User: A lone phenylalanine sits among the leucines and lysines of a helix in my target, a UspA domain-containing protein from Campylobacterales. I have a 90-residue minibinder for it.

The target sequence: MNIGITGHRDIIVTKELKQDIEKLFIKLLFLKQEVVLLSPLADGADRFVANIYLDVFKDKAKLIVPMPFHKERYLEDFDIKFQKEFLEYIKIADEVFEVENIQECNYKSVGVYVADKSDILLALWDGTFNGKSGGTGDIVNYARSIGKEVVHILCKRTI

The starting binder: PSEAEIRALERRLYASELRFKAAKGERKGRAARTRREQIMALVRAGSMSLRIAEQAWQVHLDDNASDDPNDESGTAIDRLGRRLEREANQ

This is the structural model for those sequences.
């Protein structure tokens, strides 16, 4: 089962949100469901879910990291304190690669890739559309248009 | 976590198992949910091995076979989890 992530980079993480995602992953682990996580490991949603997934699945985890740019350029998106965490995750990821930019922008190309490869897309999202190509709302609309199951996890943003 | 915190979690799990065994009707469903939460708490604390938690969770699944497929309660994540559990048991 391929689970993909899309969501805001500035989500408010709560104990309840963490527990809900932990319960899902623990349940899938105990049902002996093989789960592949597709996460670009951006700040916010992508990394929050990946952290929980790796902690629950441990040696049974399979992490795929499609990136919008090569590693050195992609690191420029992150605050210096979060760059070290990113580098540690890609060391243990099963696949790490730059996605071909065939969409309107590199970020949309990654979001489309994740949606295409997913059986289920988890969307950590406030539910608003801002019209930006490659934003969470745009990827949710794309995934639904191609018949992918989208699970909207309502999240607030820091602003 | 401290040894005292782990002991407290273990006592809560034991108490939830007793409540689950004693509960009837509608209270059985609530007790089952509480028992699941205590198992998950021990796994999150790192004090329950994956093998032991898997066995405890499997017994819980067997005891709580009546999750209503039409139950729309809970978060979207909870509903996804219940659906995937039903599909895995087909």
């Amino acid at each position: 089962m391929n689970i993909g992530i899309t969501g805001h980079r500035d989500i408010i993480v709560t104990k309840e949100l963490k527990q809900d995602i932990e319960k899902l992953f623990i349940k899938l682990l105990f049902l002996k469901q093989e789960v592949v996580l597709l996460s670009p490991l951006a700040d916010g949603a992508d990394r929050f879910v990946a952290n929980i997934y790796l902690d629950v699945f441990k040696d049974k985890a399979k992490l795929i990291v499609p990136m919008p740019f090569h590693k050195e350029r992609y690191l420029e998106d992150f605050d210096i304190k979060f760059q070290k965490e990113f580098l540690e995750y890609i060391k243990i990821a099963d696949e790490v690669f730059e996605v071909e930019n065939i969409q309107e922008c590199n970020y949309k190309s990654v979001g489309v890739y994740v949606a295409d490869k997913s059986d289920i897309l988890l969307a950590l999202w406030d539910g608003t559309f801002n019209g930006k190509s490659g934003g969470t709302g745009d990827i949710v609309n794309y995934a639904r248009s191609i018949g992918k199951e989208v699970v909207h996890i309502l999240c607030k943003r820091t602003i | 976590p401290s040894e005292a915190e782990i002991r407290a979690l273990e006592r809560r799990l034991y108490a939830s198992e007793l409540r689950f065994k004693a509960a009837k009707g509608e209270r059985k469903g609530r007790a089952a949910r509480t028992r699941r939460e205590q198992i998950m708490a021990l796994v999150r604390a790192g004090s329950m091995s994956l093998r032991i938690a898997e066995q405890a969770w499997q017994v819980h699944l067997d005891d709580n076979a009546s999750d209503d497929p039409n139950d729309e309660s809970g978060t979207a994540i909870d509903r996804l989890g219940r659906r995937l559990e039903r599909e895995a048991n087909q």

How do the two meet?

Reply: The binder's fourth helix lays Ile77, Leu80 and Leu84 across a hydrophobic patch formed by a target helix and neighbouring strands. At the edges, binder Arg83 pairs with target Glu149, and binder Glu85 with target Lys27. All structures and outcomes here are a model's predictions, not measurements. Each variant is built on the incumbent, the best design so far, and compared with it.

User: What happens with glutamate in place of the binder's Arg83?

Reply: It ranks worse than the start. Arg83 forms a salt bridge with target Glu149, and the variant has no reliable docking position. Reversing the charge probably turns attraction into repulsion.

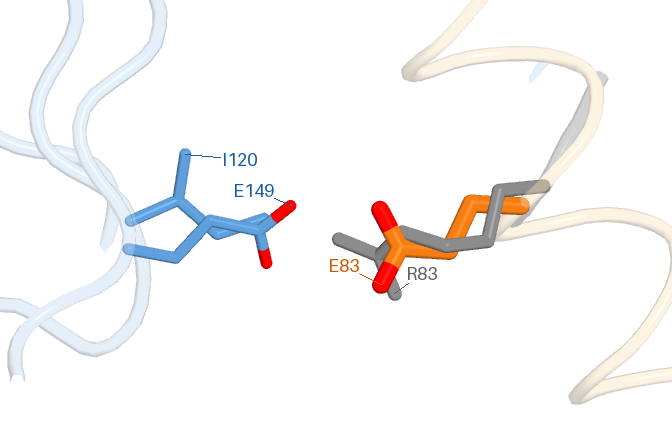
Glutamate in place of Arg83 near target Ile120 and Glu149, with the old side chain gray, the new one orange and target residues blue. Throughout, dashed lines are the polar contacts of just the one model drawn; the text counts only contacts that most of the models share.

User: And proline in place of Leu80, on the same helix?

Reply: Predicted binding is weaker. Leu80 rests against the target's Leu24, Ile120 and Val151, and with proline the model cannot place the binder confidently. Proline offers less hydrophobic surface and lacks the backbone NH a helix needs, so both packing and shape may suffer.

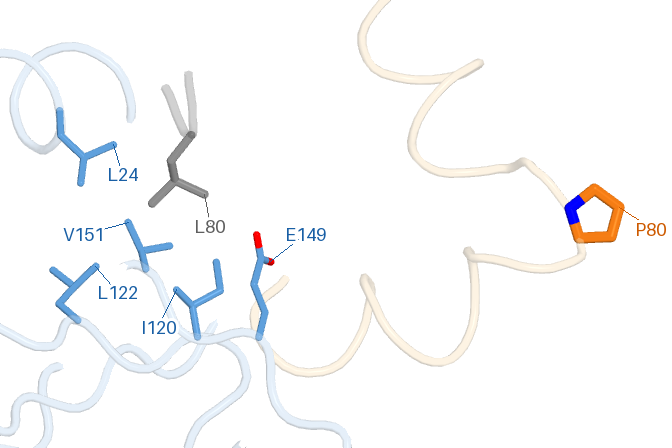
Proline in place of Leu80, overlaid on the earlier pose, with target Leu24, Ile120 and Val151.

User: What about arginine in place of the binder's Gly81?

Reply: That variant underperforms in silico. Gly81 just grazes target Leu24 and Lys27, and arginine leaves the docking uncertain. A long, positive side chain probably finds little room there and an unwelcome neighbour in the lysine.

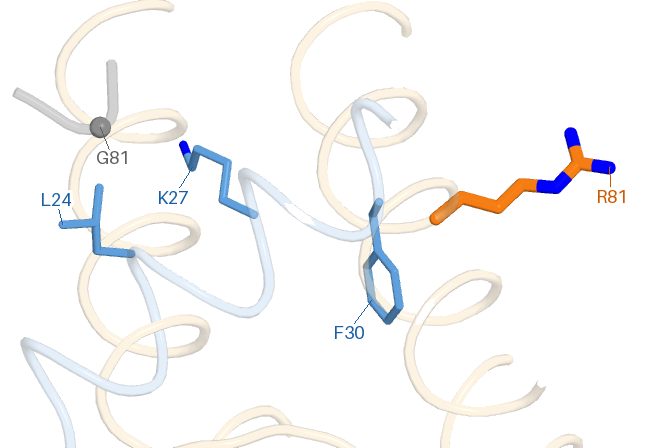
Arginine in place of Gly81, overlaid on the earlier pose, with target Leu24, Lys27 and Phe30.

User: How does tryptophan in place of the binder's Ile77 fare?

Reply: The mutation is predicted to be harmful. Ile77 fits against target Asp20, Leu24 and Ile153, whereas the variant yields no dependable complex. Tryptophan is hydrophobic too, but its rigid double ring may be too large for that space.

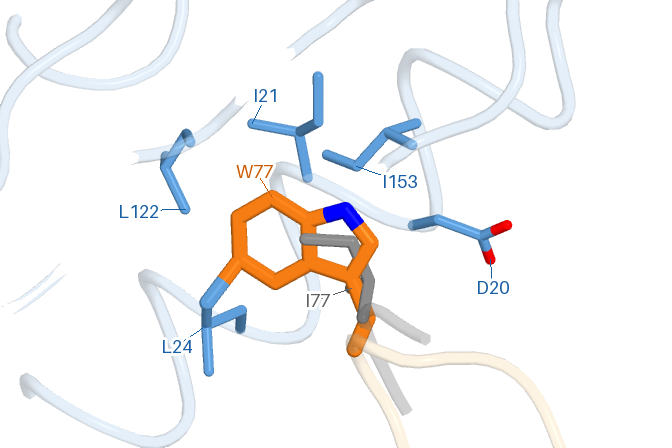
Tryptophan in place of Ile77, with target Asp20, Leu24 and Ile153.

User: Suppose the binder has lysine in place of Leu80.

Reply: It is expected to be a weaker binder. No convincing arrangement replaces the leucine's fit against target Leu24, Ile120 and Val151. Lysine suits helices well but would bring a charge into a greasy patch, so this result and the proline together suggest that the hydrophobic packing itself matters.

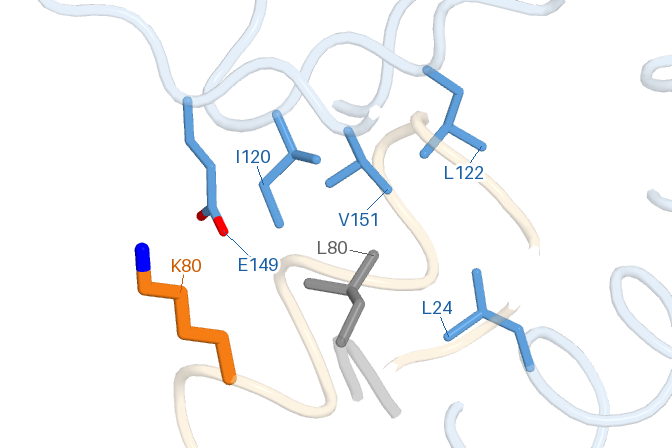
Lysine in place of Leu80, overlaid on the earlier pose, with target Leu24, Ile120 and Val151.

User: And lysine in place of Glu54, on the binder's third helix?

Reply: This ranks worse, so the starting design remains the incumbent. Glu54 has no lasting contact with the target, yet the variant's placement becomes uncertain. The contacts do not explain why.

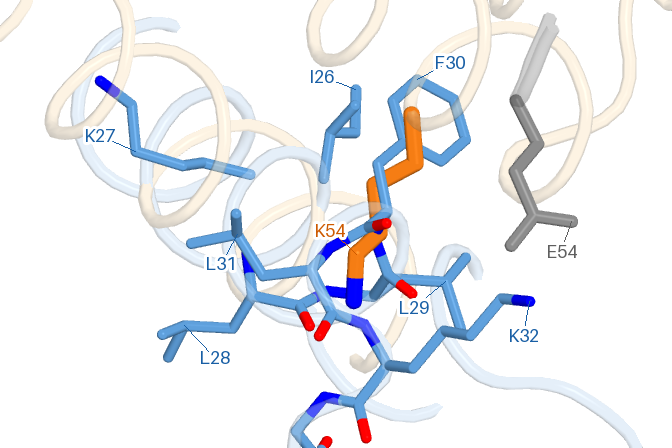
Lysine in place of Glu54, overlaid on the earlier pose, with the target stretch from Ile26 to Gln33.

User: What does lysine in place of Arg44 do, on the binder's second helix?

Reply: Predicted binding is far stronger, and this variant becomes the incumbent. Arg44 makes no consistent contact, while Lys44 forms a salt bridge with target Glu22 and a backbone hydrogen bond to target Lys58, though it also lies near the positive Lys18. The binder repositions, bringing its Val43 against target Ile26 and Phe30, and its Trp57 against Ile26. Since the charge is unchanged, the gain may owe as much to this added hydrophobic contact as to the lysine itself.

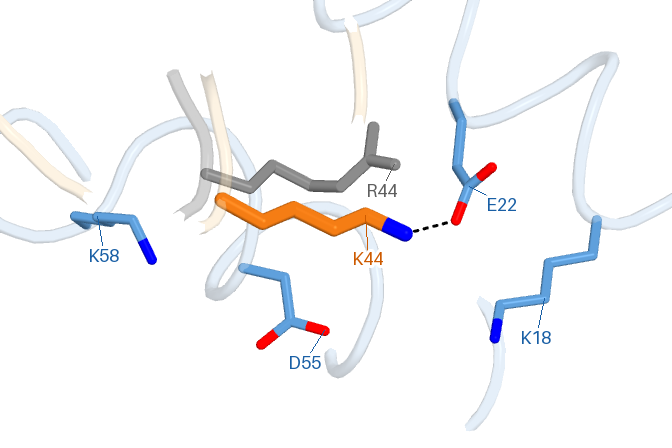
Lysine in place of Arg44, with the old binder overlaid on the new pose, beside target Lys18, Glu22, Asp55 and Lys58.

User: With Lys44 kept, what about isoleucine in place of the binder's Ala76?

Reply: It underperforms the incumbent in silico. Ala76 only brushes target Val151 and His152. Isoleucine sits more fully against Val151, and binder Thr75 gains packing with target Asp20, but binder Val43 loses target Ile26 and binder Leu80 loses target Ile120. The branched side chain may buy a local contact by nudging the binder off others.

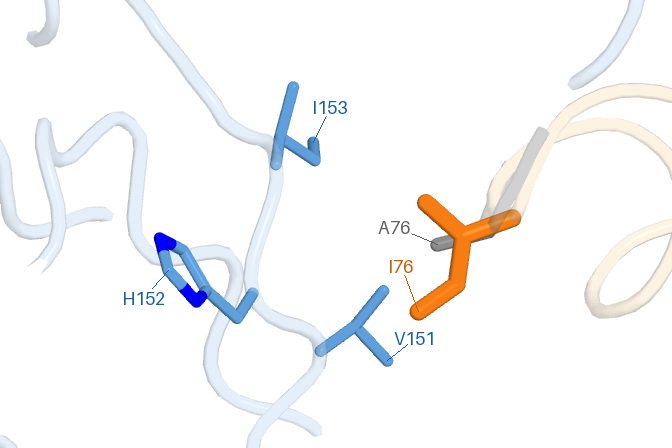
Isoleucine in place of Ala76, with target Val151, His152 and Ile153.

User: How about aspartate in place of Leu50, on the binder's third helix?

Reply: The variant ranks far worse. In the incumbent, Leu50 leans on target Phe30, and with aspartate the model finds no trustworthy docking. A short, charged side chain is presumably a poor cover for an aromatic ring.

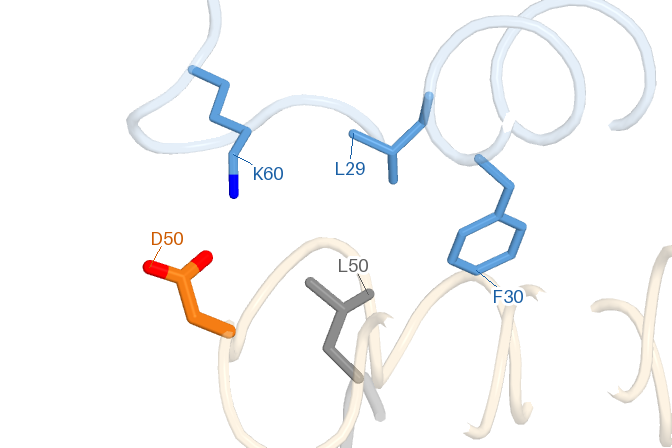
Aspartate in place of Leu50, overlaid on the earlier pose, with target Leu29, Phe30 and Lys60.

User: And arginine in place of Thr75, in a binder loop?

Reply: A much weaker binder is expected. Thr75 hydrogen-bonds to target Asp20, and the variant has no well-defined bound position. Arginine could in principle pair with aspartate, but it may be too long for a spot that a small hydroxyl side chain reaches.

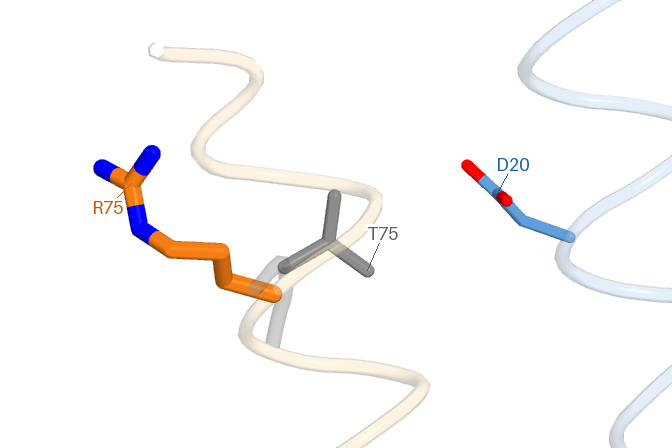
Arginine in place of Thr75, with target Asp20.

User: What does glutamate in place of Arg83 do now that the binder carries Lys44?

Reply: It is predicted to be very harmful. The incumbent still has the salt bridge to target Glu149, and the reversal again leaves the docking unresolved. The added contacts elsewhere apparently cannot offset two facing acids.

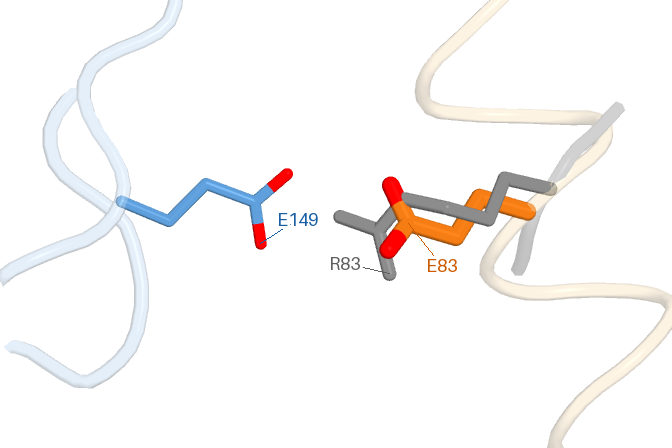
Glutamate in place of Arg83, with target Glu149.

User: What about leucine in place of Arg36, on the binder's second helix?

Reply: It outperforms the incumbent by a wide margin in silico and takes over, carrying Lys44 with it. Arg36 skims target Lys23, and Leu36 has no persistent contact at all. The binder settles differently: its Arg35, Ile39 and Leu42 gather around target Phe30, while its Met40 leaves Ile26 and its Val43 leaves both Ile26 and Phe30. The benefit looks indirect, perhaps because removing a positive charge near Lys23 lets the helix cover the ring better.

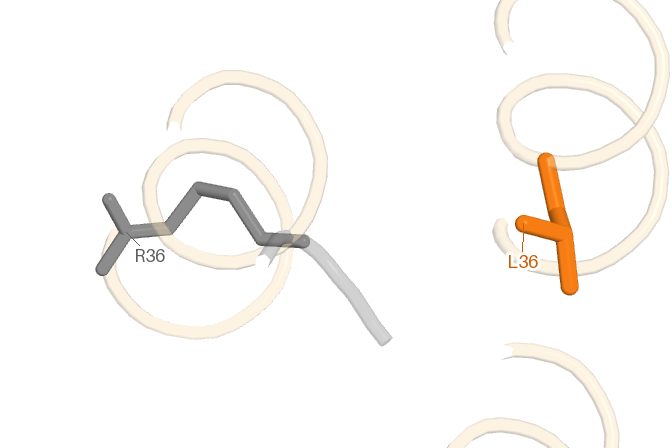
Leucine in place of Arg36, with the old binder overlaid on the new pose and no target residue close enough to draw.

User: On that design, how does glutamate in place of Ala76 fare?

Reply: It ranks about the same and is not kept. Where alanine lightly touches target Val151 and His152, glutamate lies against His152 and hydrogen-bonds to its backbone. Binder Ile77 also picks up target Ile21. This edge position seems to tolerate a flexible polar side chain better than branched isoleucine, although the incumbents differ, and the extra contacts bring no clear gain.

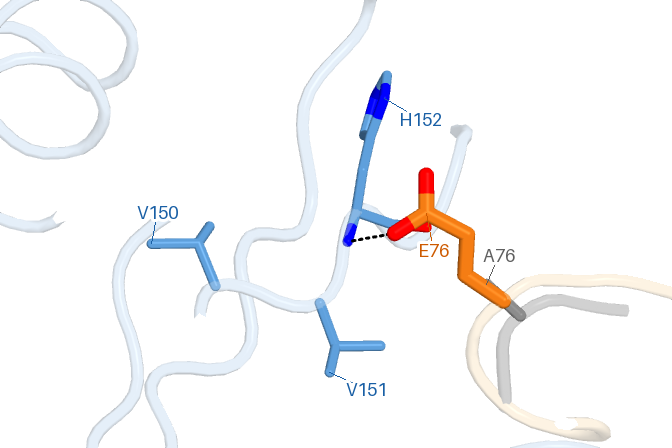
Glutamate in place of Ala76, with target Val150, Val151 and His152.

User: And histidine in place of the binder's Arg83?

Reply: Predicted binding is weaker. The salt bridge to target Glu149 disappears, and histidine makes no regular contact instead. Binder Ile52 also loses target Glu22, and binder Leu84 loses target Leu28. Histidine is shorter and mostly neutral, so together with the glutamate results this suggests a need for reach and positive charge.

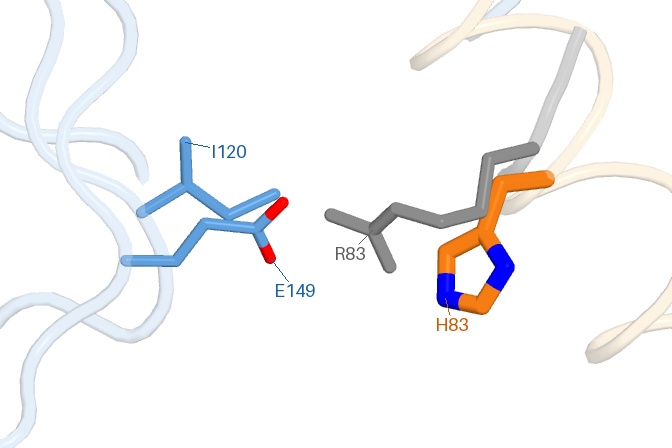
Histidine in place of Arg83, with target Ile120 and Glu149.

User: What happens with asparagine in place of Asp68, in a binder loop?

Reply: The mutation is predicted to be harmless but no help, and the incumbent stays. Neither residue engages the target, which probably explains why losing the charge matters so little.

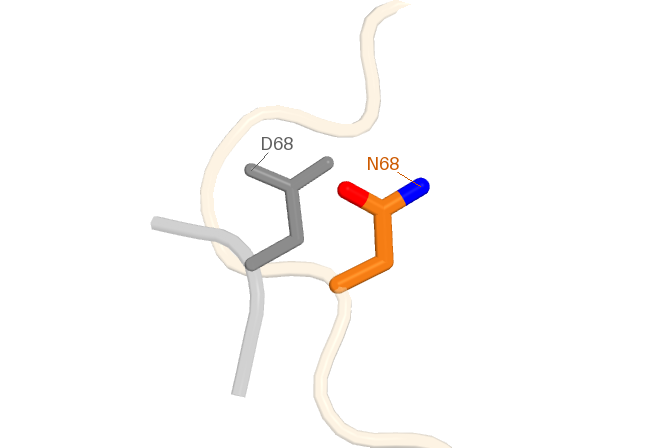
Asparagine in place of Asp68, with no target residue close enough to draw.

User: And asparagine in place of Glu85, on the binder's fourth helix?

Reply: That ranks far worse. Glu85 lies along target Lys27 and forms a salt bridge with it, whereas the shorter, neutral asparagine only grazes Lys27 and Leu31. The binder moves, and its Arg35, Ile39 and Leu42 come off target Phe30. Binder Met40 gains target Ile26, and binder Val43 gains target Phe30 and Val56, without making up the loss. The salt bridge may help hold the whole arrangement in register.

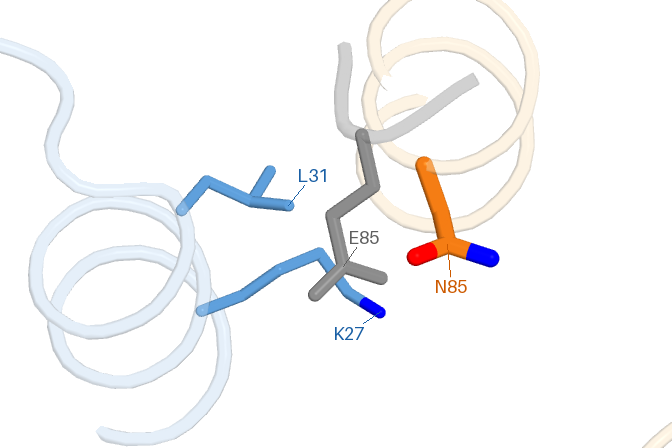
Asparagine in place of Glu85, with target Lys27 and Leu31.

User: What about tryptophan in place of Ile52, on the binder's third helix?

Reply: The variant is expected to be a far weaker binder. Ile52 nestles against target Glu22 and Ile26, but tryptophan keeps no stable contact. In the rearranged complex, binder Leu36 meets target Lys23, binder Met40 meets target Glu22, and binder Glu37 pairs with target Lys15, while the Arg35, Ile39 and Leu42 cluster abandons target Phe30. The bulky ring probably cannot fit where isoleucine does.

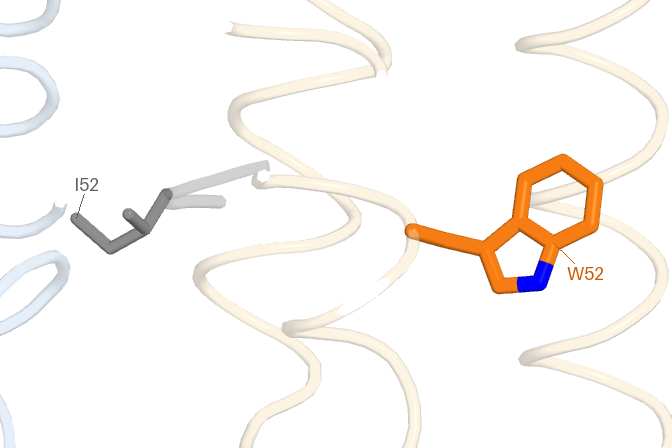
Tryptophan in place of Ile52, with the old binder overlaid on the new pose and no target residue close enough to draw.

User: Which design comes out best overall?

Reply: The one with lysine in place of Arg44 and leucine in place of Arg36. It ranks far better than the start and has a confidently predicted interface. Neither mutated residue is among its main contacts, so both seem to act through how the binder sits.

Its sequence: PSEAEIRALERRLYASELRFKAAKGERKGRAARTRLEQIMALVKAGSMSLRIAEQAWQVHLDDNASDDPNDESGTAIDRLGRRLEREANQ

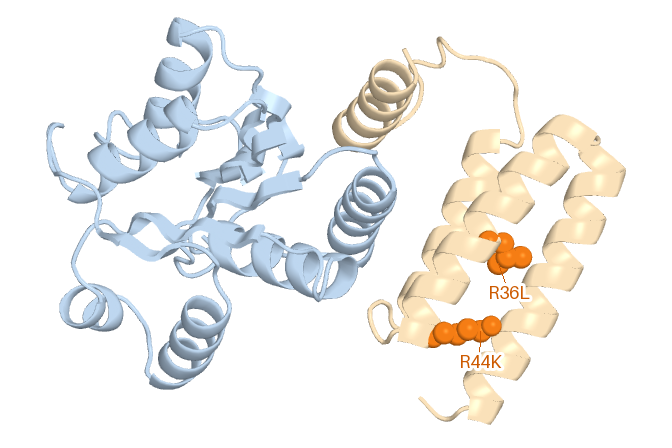
The final complex, with the target pale blue, the binder pale orange and the side chains that differ from the start as orange spheres.

User: So what does this target want from a binder?

Reply: The predictions favor covering two hydrophobic areas. One is the target patch of Leu24, Leu28, Ile120, Val151 and Ile153, met by medium-sized aliphatic side chains at binder Ile77, Leu80 and Leu84. The other is target Phe30 with nearby Ile26. Binder Arg35, Gln38, Ile39, Leu42, Met48 and Ala56 surround the ring, while Ile52 and Val59 cover the isoleucine.

Around these areas, they favor complementary charges: a long positive side chain at binder position 83 for target Glu149, and an acid at 85 for target Lys27. Binder Asp63 also pairs with Lys27, and binder Arg51 with target Glu22 and Asp55, though no variant tests these two.

In the binder, they disfavor tryptophan at 52 or 77, arginine at the small positions 75 and 81, isoleucine at 76, proline or lysine at 80, aspartate at 50, lysine at 54, and loss of the salt bridges at 83 and 85. New contacts alone do not ensure stronger predicted binding, especially when they come at the expense of the cover over Phe30.